The starting design is an antibody Fv, a heavy-chain variable domain (HC) paired with a light-chain variable domain (LC), and its place on the target is unsettled: the model gives no pose firm enough to say which residues touch. The target is a transcription factor from Betaproteobacteria, shown here perhaps as a single domain. Every structure here is modelled, and every verdict on a mutant comes from predicted interface quality, not from a measured affinity. Residues are numbered straight along each chain, not by an antibody scheme.

Target sequence: MTSPLPFEAEAAAQAWGRRVAIARKTRRWTLRDLAAKAGIGPNTAVQVERGDPQVGLGNWLRVFWALDLLDEFSRASRLSGDSVDAELLAERLPQRVRR

Starting design, the first baseline: VH: QVQLVQSGAEVQKPGASVKVSCKASGYDFDWSEINWVRQATGQGLEWMGWMFSYNGNPGYAQKFQGRVTLTRNTSISTAYMELTSLRSEDTAVYYCATYDDESLEGIDPFVYWGQGTLVTVSS VL: DIQLTQSPSSLSASVGDSVTITCRASQGISYYLAWYQQRPGKVPEVLIYAIDSLLSGVPSRFSGSGSGTDFTLTISSLQPEDVATYYCQKSNRDTSTFGQGTRLEIK

Co-folded model of the target and the binder:
């Protein structure tokens, strides 16, 4: 049993869930279509779109990959390109996942 | 209570255009997908297309591709259907419709319907 | 494009009868089938979605069945208020299509 998330973290999860839902609806995919394309269960797809933090990171990444959102997710994690810390961290990040 | 209220009846000449409005209330219009269906007198229901209110992205039945345009104005929760190059065969009642909640299985029956707008095309 | 063909186009039956309306799809539509009732002068109303799921408030005398390309709406104890035209619909989000309708009358 995990502790409740801070309010701002819950809000961020809900925002990503909404972003997923918008991308899916724009493609005219059903929730079942998303689940099949991402290789997850239909209920997991529902939980992702609701911003459920109990959904594991791997399943979130599968959904981002299926909707071609991995670039957005990777860019959201970047630090400023002008800082020394950002340059060092960027050199150590894994390469963009391709499927 | 979800309501879809459509603009009033129209009379048009062949070759003209018509634009029917559908004002929504009682739910989150921006999240909705508005469908348009028509019915000529004594005839069956004919799906024309749909539009996602959030970004305006539409989809059209093949029969109407090129003649129908679906749009919206989110600030007043209103969807629009415009049909161009009207013919007498376009005389029909035009409905907007939407579903209640998205089902897990992706089956989205049209639970809410506008009252219909009669469009008459006559020479 | 998927086409839905209903049979019969019209039928006449007595109060209390069991009636059956069929809907055949030109290709498989999985479980994306809904049934609508349109009473004279009214807007269409959903009866059944997902082949056999009754919408809340729909009388239990309505039932749906079928799979693949062949689907059935059954009214097991016809009532006077069931005079209507009935439509099947492929109702997934990709595209939508209605059957041509079945007109039901009480004799």
């Amino acid at each position: 049993m995990t502790s409740p998330l801070p309010f701002e973290a819950e809000a961020a999860a809900q925002a990503w869930g909404r972003r997923v839902a918008i991308a899916r609806k724009t493609r005219r995919w059903t929730l079942r279509d998303l689940a099949a394309k991402a290789g997850i269960g239909p209920n997991t797809a529902v939980q992702v779109e609701r911003g459920d933090p109990q959904v594991g990171l791997g399943n979130w990444l599968r959904v981002f990959w299926a909707l071609d959102l991995l670039d957005e997710f990777s860019r959201a994690s970047r630090l400023s390109g002008d800082s020394v810390d950002a340059e060092l961290l960027a050199e150590r990040l894994p390469q963009r996942v391709r499927r | 209570q979800v309501q879809l209220v459509q603009s009033g009846a129209e009379v048009q000449k062949p070759g003209a255009s018509v634009k029917v409005s559908c004002k929504a209330s009682g739910y989150d219009f921006d999240w909705s997908e508005i469908n348009w269906v028509r019915q000529a007198t004594g005839q069956g229901l004919e799906w024309m297309g749909w539009m996602f209110s959030y970004n305006g992205n539409p989809g059209y039945a093949q029969k109407f591709q090129g003649r129908v345009t679906l749009t919206r104005n989110t600030s007043i929760s209103t969807a629009y259907m415009e049909l161009t190059s009207l013919r007498s065969e376009d005389t029909a009642v035009y409905y907007c419709a939407t579903y209640d909640d998205e089902s897990l299985e992706g089956i989205d029956p049209f639970v809410y319907w506008g009252q219909g707008t009669l469009v008459t095309v006559s020479s | 494009d998927i086409q839905l063909t209903q049979s019969p186009s019209s039928l006449s039956a007595s109060v209390g009868d069991s009636v059956t309306i069929t809907c055949r799809a030109s290709q498989g539509i999985s479980y994306y089938l809904a049934w609508y009732q349109q009473r004279p002068g009214k807007v269409p109303e959903v009866l059944i979605y997902a082949i056999d799921s009754l919408l809340s408030g729909v009388p239990s005398r309505f039932s749906g069945s079928g799979s693949g390309t062949d689907f059935t709406l059954t009214i097991s104890s016809l009532q006077p208020e069931d005079v209507a035209t009935y439509y099947c619909q492929k109702s997934n989000r990709d595209t939508s299509t209605f059957g041509q309708g079945t007109r039901l009358e009480i004799k």

The first mutant carries G59D on HC, in the second heavy loop (CDR-H2). Gly59 has no side chain beyond a hydrogen, and its surroundings in the baseline can't be read with confidence. The swap adds bulk and a negative charge. The mutant is predicted to weaken binding, so the baseline stays. Its own pose is just as uncertain, and no contact explains the result.

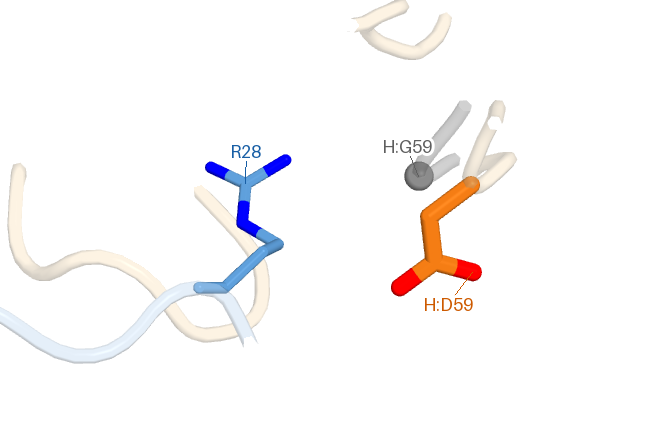
Close-up of HC G59D, with the old side chain in gray, the new one in orange and target residue Arg28 in blue. Each close-up shows one of several predicted models, with close polar atoms joined by dashes; a bond that most other predictions lack is treated as absent in the text.

Two swaps arrive together in the second mutant: F52H in CDR-H2 of HC and R93D in the third light loop (CDR-L3). One trades a greasy aromatic ring for a smaller, more polar one; the other turns a positive charge negative. Neither old residue has a contact that can be trusted. The pair comes out behind in the prediction and is dropped. With the pose still unclear, the loss can't be assigned to either swap.

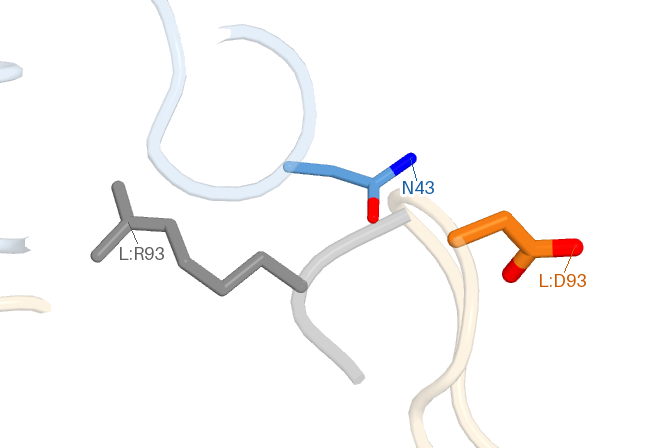
Close-up of LC R93D, the old binder laid onto the new pose, with target residue Asn43 drawn.

S103R changes the third heavy loop (CDR-H3), replacing small, neutral Ser103 with a long, positively charged arginine. What Ser103 faces in the baseline is unknown. This mutant is expected to reduce affinity, and the baseline is kept. The target is rich in arginine and lysine, so an extra positive charge may be unwelcome, but no dependable contact backs that up.

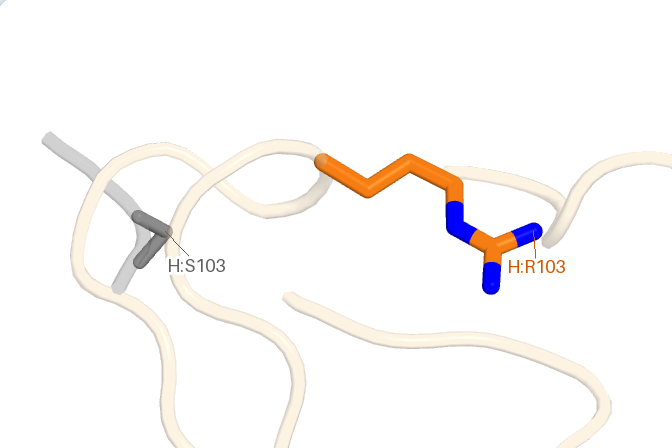
Close-up of HC S103R, the old binder laid onto the new pose, with no target residue near enough to be drawn.

In CDR-L3, S91A removes a hydroxyl group and leaves a small, nonpolar side chain. Ser91 also has no contact that can be read in the baseline. The mutant is predicted to strengthen binding and becomes the new baseline. Contacts can now be read, yet Ala91 itself has no lasting one with the target, so the gain has no direct explanation.

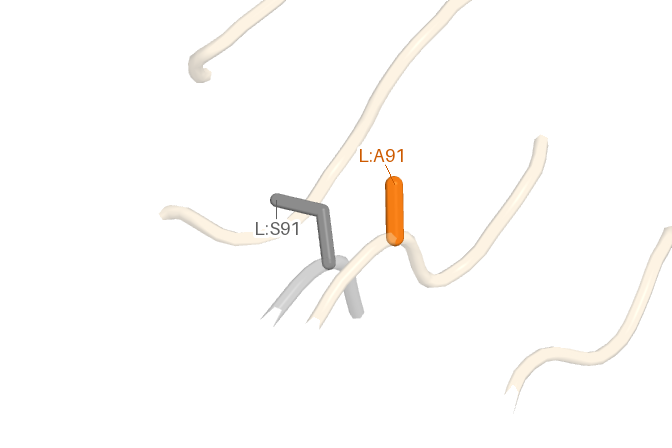
Close-up of LC S91A, with no target residue near enough to be drawn.

D94Y, also in CDR-L3, exchanges a small acid for a large aromatic residue. In the baseline, Asp94 only grazes the target's Arg28, which lies in a loop between helices. The prediction has the mutant level with the baseline, which stays. Tyr94 does rest against Arg28, and its side chain hydrogen-bonds to the backbone of the target's Trp29. Losing a negative charge beside an arginine may offset those additions.

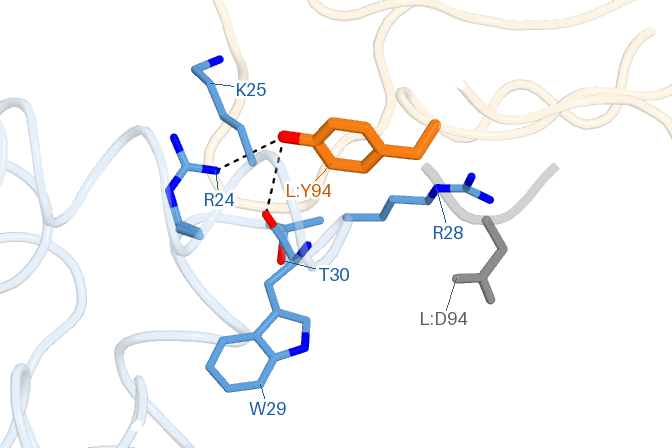
Close-up of LC D94Y, the old binder laid onto the new pose, with target residues Arg24, Lys25, Arg28, Trp29 and Thr30 drawn.

Three HC swaps come together in the next mutant: W31D in the first heavy loop (CDR-H1), and G106A and P109G in CDR-H3. In the baseline, Trp31 lies against Arg18, Ala21, Ile22 and Lys25 of the target, Gly106 brushes Thr30, and Pro109 has no steady contact. The trio is predicted to improve binding by a large margin and is carried forward whole. Asp31 now forms a salt bridge with Arg18, and its backbone hydrogen-bonds to Lys25. Ala106 sits against Leu31 while its backbone hydrogen-bonds to Arg32; Gly109 still touches nothing steadily. The whole pose shifts too: HC Glu102 gives up salt bridges with Arg24 and Lys25, and HC Asp28 gains one with Arg18. An acid facing a basic helix is a plausible help, but the three swaps can't be credited separately.

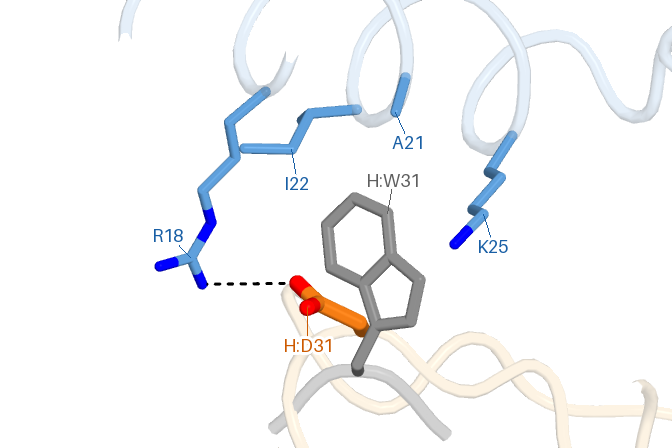
Close-up of HC W31D, with target residues Arg18, Ala21, Ile22 and Lys25 drawn.

A50N sits in the second light loop (CDR-L2), where small Ala50 rests against the target's Arg32. Asparagine is larger and polar. The mutant is predicted to impair binding severely, and the baseline holds. Asn50 keeps its contact with Arg32, but nearby HC Ala106 loses its backbone hydrogen bond to that same arginine, and LC Tyr32 moves off Asp33 to hydrogen-bond with Thr30. The bulkier polar side chain may disturb a snug fit, though these changes look modest for so large a drop.

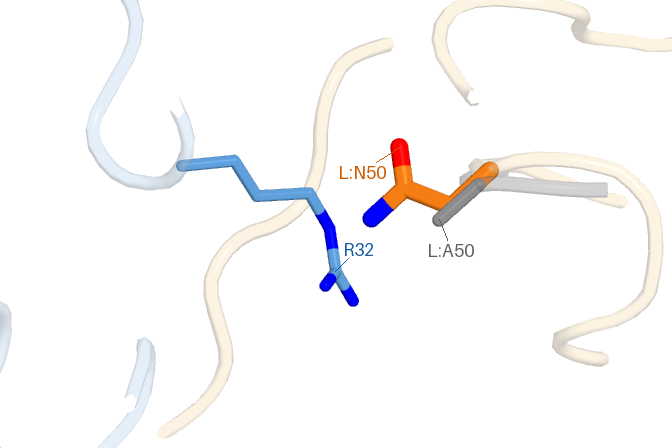
Close-up of LC A50N, with target residue Arg32 drawn.

E33D, in CDR-H1, keeps the negative charge but shortens the side chain. Glu33 lies against Lys25 in the baseline without a salt bridge. Binding is predicted to strengthen greatly, and Asp33 joins the baseline. It makes a salt bridge with Arg28, and LC Arg93 adds a backbone hydrogen bond to the same residue. Other contacts disappear, including the salt bridge between HC Asp28 and Arg18. The likeliest reason for the net gain is that the shorter acid pairs better with Arg28.

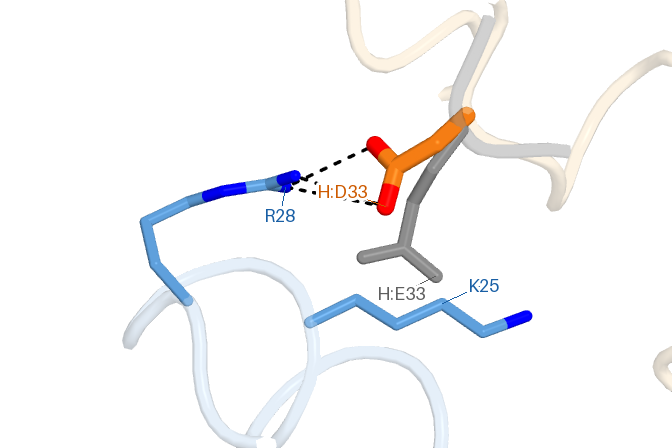
Close-up of HC E33D, with target residues Lys25 and Arg28 drawn.

Another triple mutant combines W50L in CDR-H2 and L104K in CDR-H3 on HC with D94G on LC. In the baseline, Trp50 lies flat against none of the acids but beside Arg28, Leu104 covers part of Arg50, and Asp94 just reaches Arg28. The mutant comes out far behind in the prediction and is set aside. Its pose is no longer trustworthy, so no new contacts can be named. Lysine near Arg50 would put like charges together, and the other two swaps shrink side chains near Arg28; which matters most is unknown.

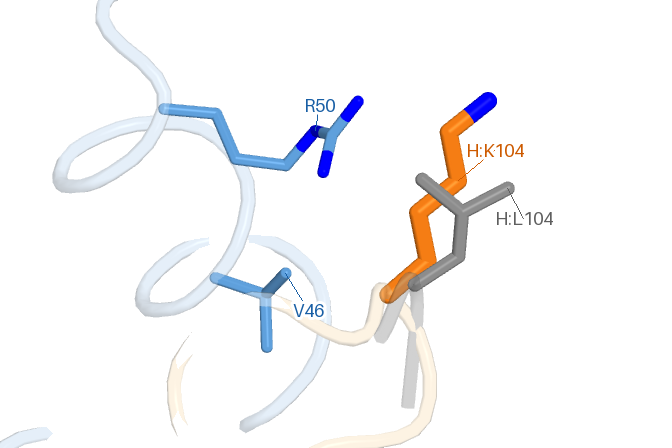
Close-up of HC L104K, the mutant laid onto the earlier pose, with target residues Val46 and Arg50 drawn.

D108G strips the side chain from Asp108 in CDR-H3. That acid forms a salt bridge with the target's Arg32 and rests against Thr30. Without it, the mutant is expected to reduce affinity sharply, and Asp108 stays in the baseline. The confident pose is lost as well. Since this is a lone swap, the missing negative charge opposite Arg32 is a reasonable explanation.

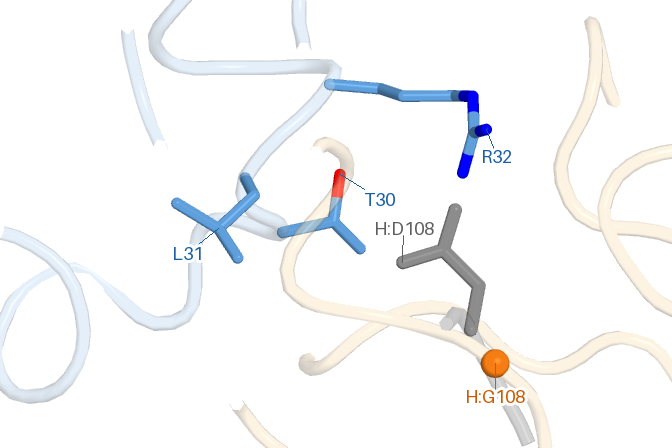
Close-up of HC D108G, the mutant laid onto the earlier pose, with target residues Thr30, Leu31 and Arg32 drawn.

E105R reverses the charge at a neighbouring CDR-H3 position. Glu105 makes only a light contact with Val46, on a target helix. The mutant is predicted to bind about as well as the baseline, which is unchanged. Arg105 touches Val46 just as lightly. Val46 is uncharged, so the sign of the charge may count for little here.

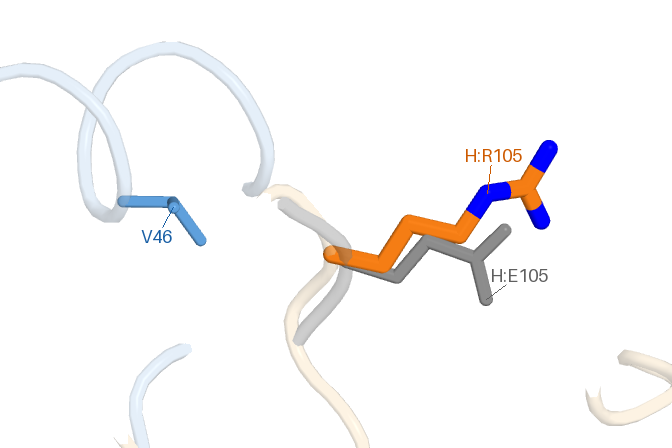
Close-up of HC E105R, with target residue Val46 drawn.

E102D on HC and A91D on LC are paired in the following mutant. Glu102, in CDR-H3, reaches Arg50 through a backbone hydrogen bond, while Ala91 lightly touches Thr30. Together the swaps are predicted to enhance affinity, and both enter the baseline. Asp102 keeps the same backbone bond, and Asp91 has no steady contact. LC Asp94 now settles against Arg28, while HC Asp108 and LC Arg93 each lose a packing contact. An added negative charge near a basic surface may help, but this mutant alone can't divide the credit.

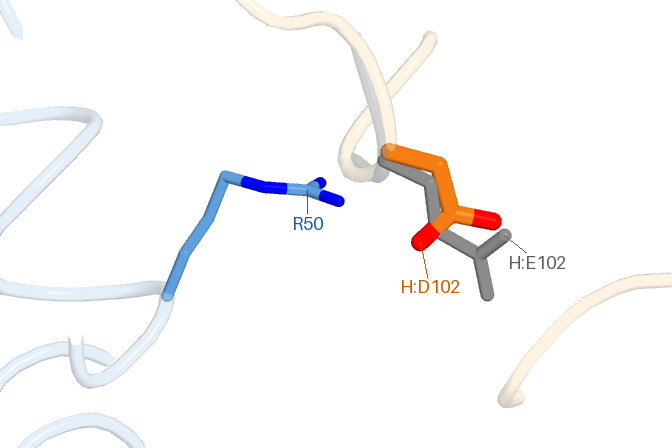
Close-up of HC E102D, with target residue Arg50 drawn.

Three HC loops change at once with S32R (CDR-H1), N55G (CDR-H2) and S103G (CDR-H3). Each old residue makes only slight contact: Ser32 with Lys25, Asn55 with Thr26, and Ser103 with Val46 and Arg50. The mutant is predicted to weaken binding drastically, and none of the swaps is kept. The pose can no longer be trusted. Arginine facing Lys25 could bring repulsion, but the share of each swap remains open.

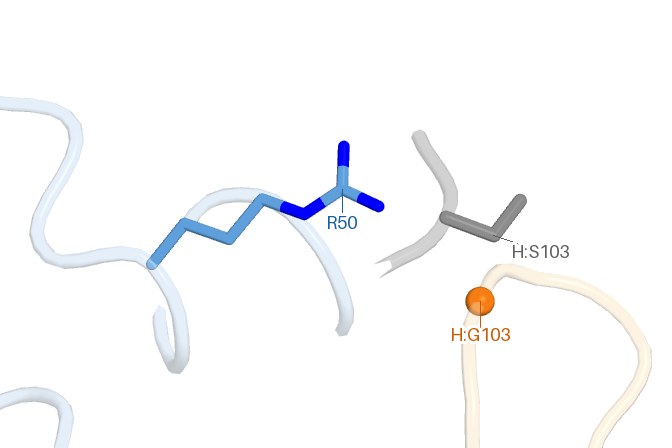
Close-up of HC S103G, with target residue Arg50 drawn.

The next combination is D33W and E105L on HC with Y32N in the first light loop (CDR-L1). Asp33 holds its salt bridge with Arg28, Glu105 skims Asn43 and Val46, and LC Tyr32 lies against Thr30 and Asp33, with a hydrogen bond to Asp33. This mutant falls far behind in the prediction, leaving the baseline as it was. No reliable pose remains. Losing the acid opposite Arg28 and the tyrosine's contacts could both contribute, but the result doesn't separate them.

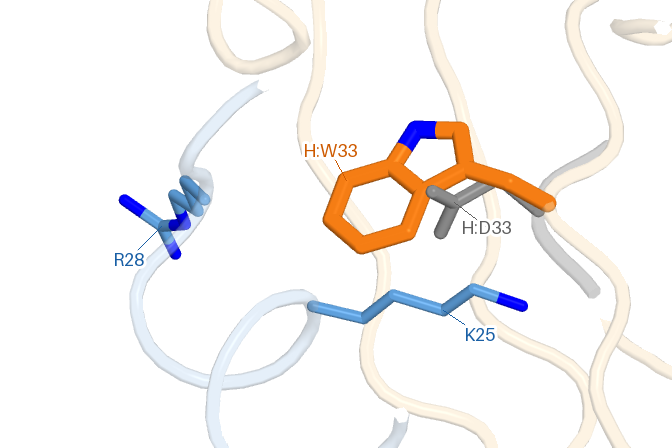
Close-up of HC D33W, with target residues Lys25 and Arg28 drawn.

F52W, alone in CDR-H2, replaces one aromatic residue with a larger one. Phe52 nestles against Ile22 and Lys25 on a target helix. The mutant is predicted to impair binding heavily, so Phe52 remains. Trp52 has no dependable placement. Tryptophan may simply be too big for the space that phenylalanine fills.

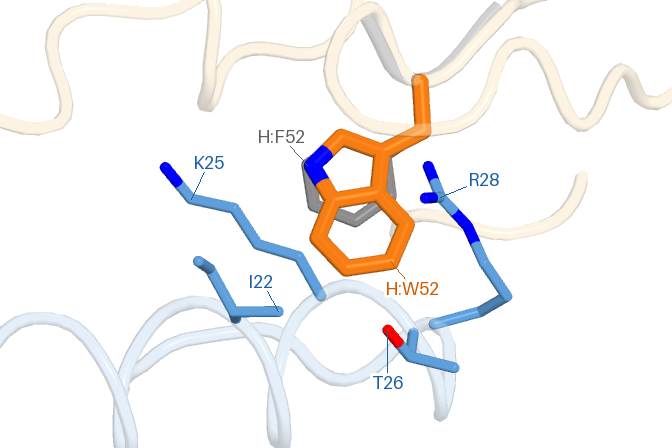
Close-up of HC F52W, the mutant laid onto the earlier pose, with target residues Ile22, Lys25, Thr26 and Arg28 drawn.

S53E puts a longer, negatively charged side chain in CDR-L2, where Ser53 barely meets Arg32. The mutant comes out even with the baseline in the prediction, and the serine is retained. Glu53 has the same faint contact and forms no salt bridge, which fits the lack of change.

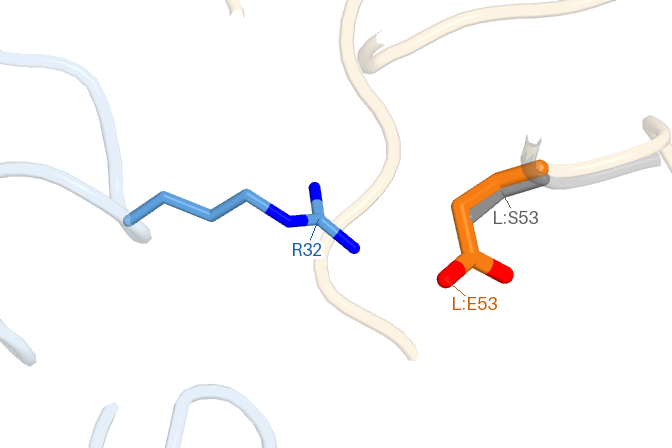
Close-up of LC S53E, with target residue Arg32 drawn.

D102E restores the longer acid in CDR-H3 while leaving LC Asp91 in place. Asp102 meets Arg50 through its backbone. Predicted binding is essentially unchanged, and Asp102 stays. Glu102 makes the same backbone hydrogen bond, so side-chain length seems to matter little. This also suggests that A91D carried most of the earlier paired gain, though its contacts don't show how.

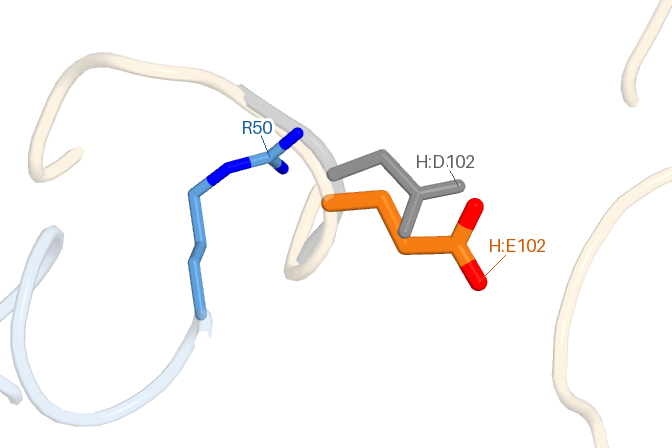
Close-up of HC D102E, with target residue Arg50 drawn.

The best design overall is therefore the one with E102D and A91D added to the earlier gains. Relative to the start, it carries W31D, E33D, E102D, G106A and P109G on HC, and S91D on LC. It is predicted to bind far better than the start, through an interface modelled with confidence.

Final design: VH: QVQLVQSGAEVQKPGASVKVSCKASGYDFDDSDINWVRQATGQGLEWMGWMFSYNGNPGYAQKFQGRVTLTRNTSISTAYMELTSLRSEDTAVYYCATYDDDSLEAIDGFVYWGQGTLVTVSS VL: DIQLTQSPSSLSASVGDSVTITCRASQGISYYLAWYQQRPGKVPEVLIYAIDSLLSGVPSRFSGSGSGTDFTLTISSLQPEDVATYYCQKDNRDTSTFGQGTRLEIK

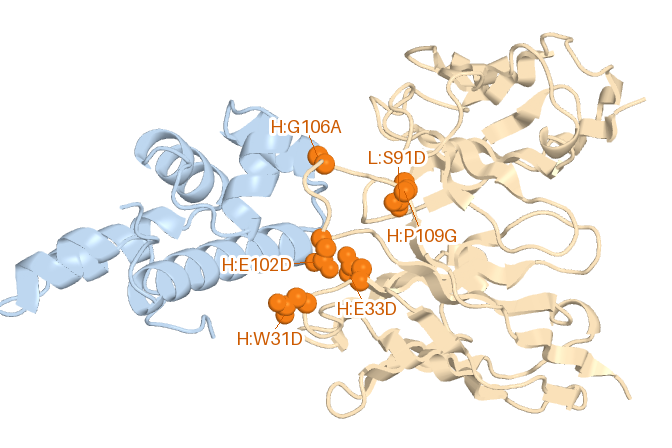
The whole final complex, with the target in pale blue, the binder in pale orange and the side chains that differ from the start as orange spheres.

This target presents a strongly basic surface, and the predictions favor a binder that meets it with well-placed acids. On HC, Asp33 opposite Arg28 and Asp108 opposite Arg32 have the clearest support, each from a single swap. Asp31 pairs with Arg18, but its benefit was seen only alongside two other changes. Asp101 forms a salt bridge with Lys25 and was never varied. At HC 102, either acid serves, since the contact comes from the backbone.

Between the charges, the surface wants close-fitting nonpolar and aromatic side chains. Phe52 suits Ile22 and Lys25, and the larger tryptophan is strongly disfavored. Trp50 beside Arg28 and Leu104 beside Arg50 look useful, though they were changed only together. On LC, small Ala50 suits Arg32 better than asparagine does. Tyr31 and Tyr32 contact the stretch from Thr30 to Asp33; Tyr31 is untested, and Tyr32 was changed only within a losing trio. Asp is favored at LC 91, for reasons the contacts leave open.

Some edge positions are forgiving: HC 105 accepts glutamate or arginine, LC 53 serine or glutamate, and LC 94 appeared to accept aspartate or tyrosine in an earlier baseline. LC Arg93 is less clear. It sits near Arg24 and Lys25, a like-charge clash in principle, yet it also contacts Trp29 and Thr30, and its only replacement was tested with another swap before the pose was settled. The predictions advise against removing the acid that faces Arg32, enlarging the side chain at HC 52, or putting a bulkier polar residue at LC 50. They also give reason for caution about adding positive charge close to the target's own arginines and lysines, although no single swap proves that rule.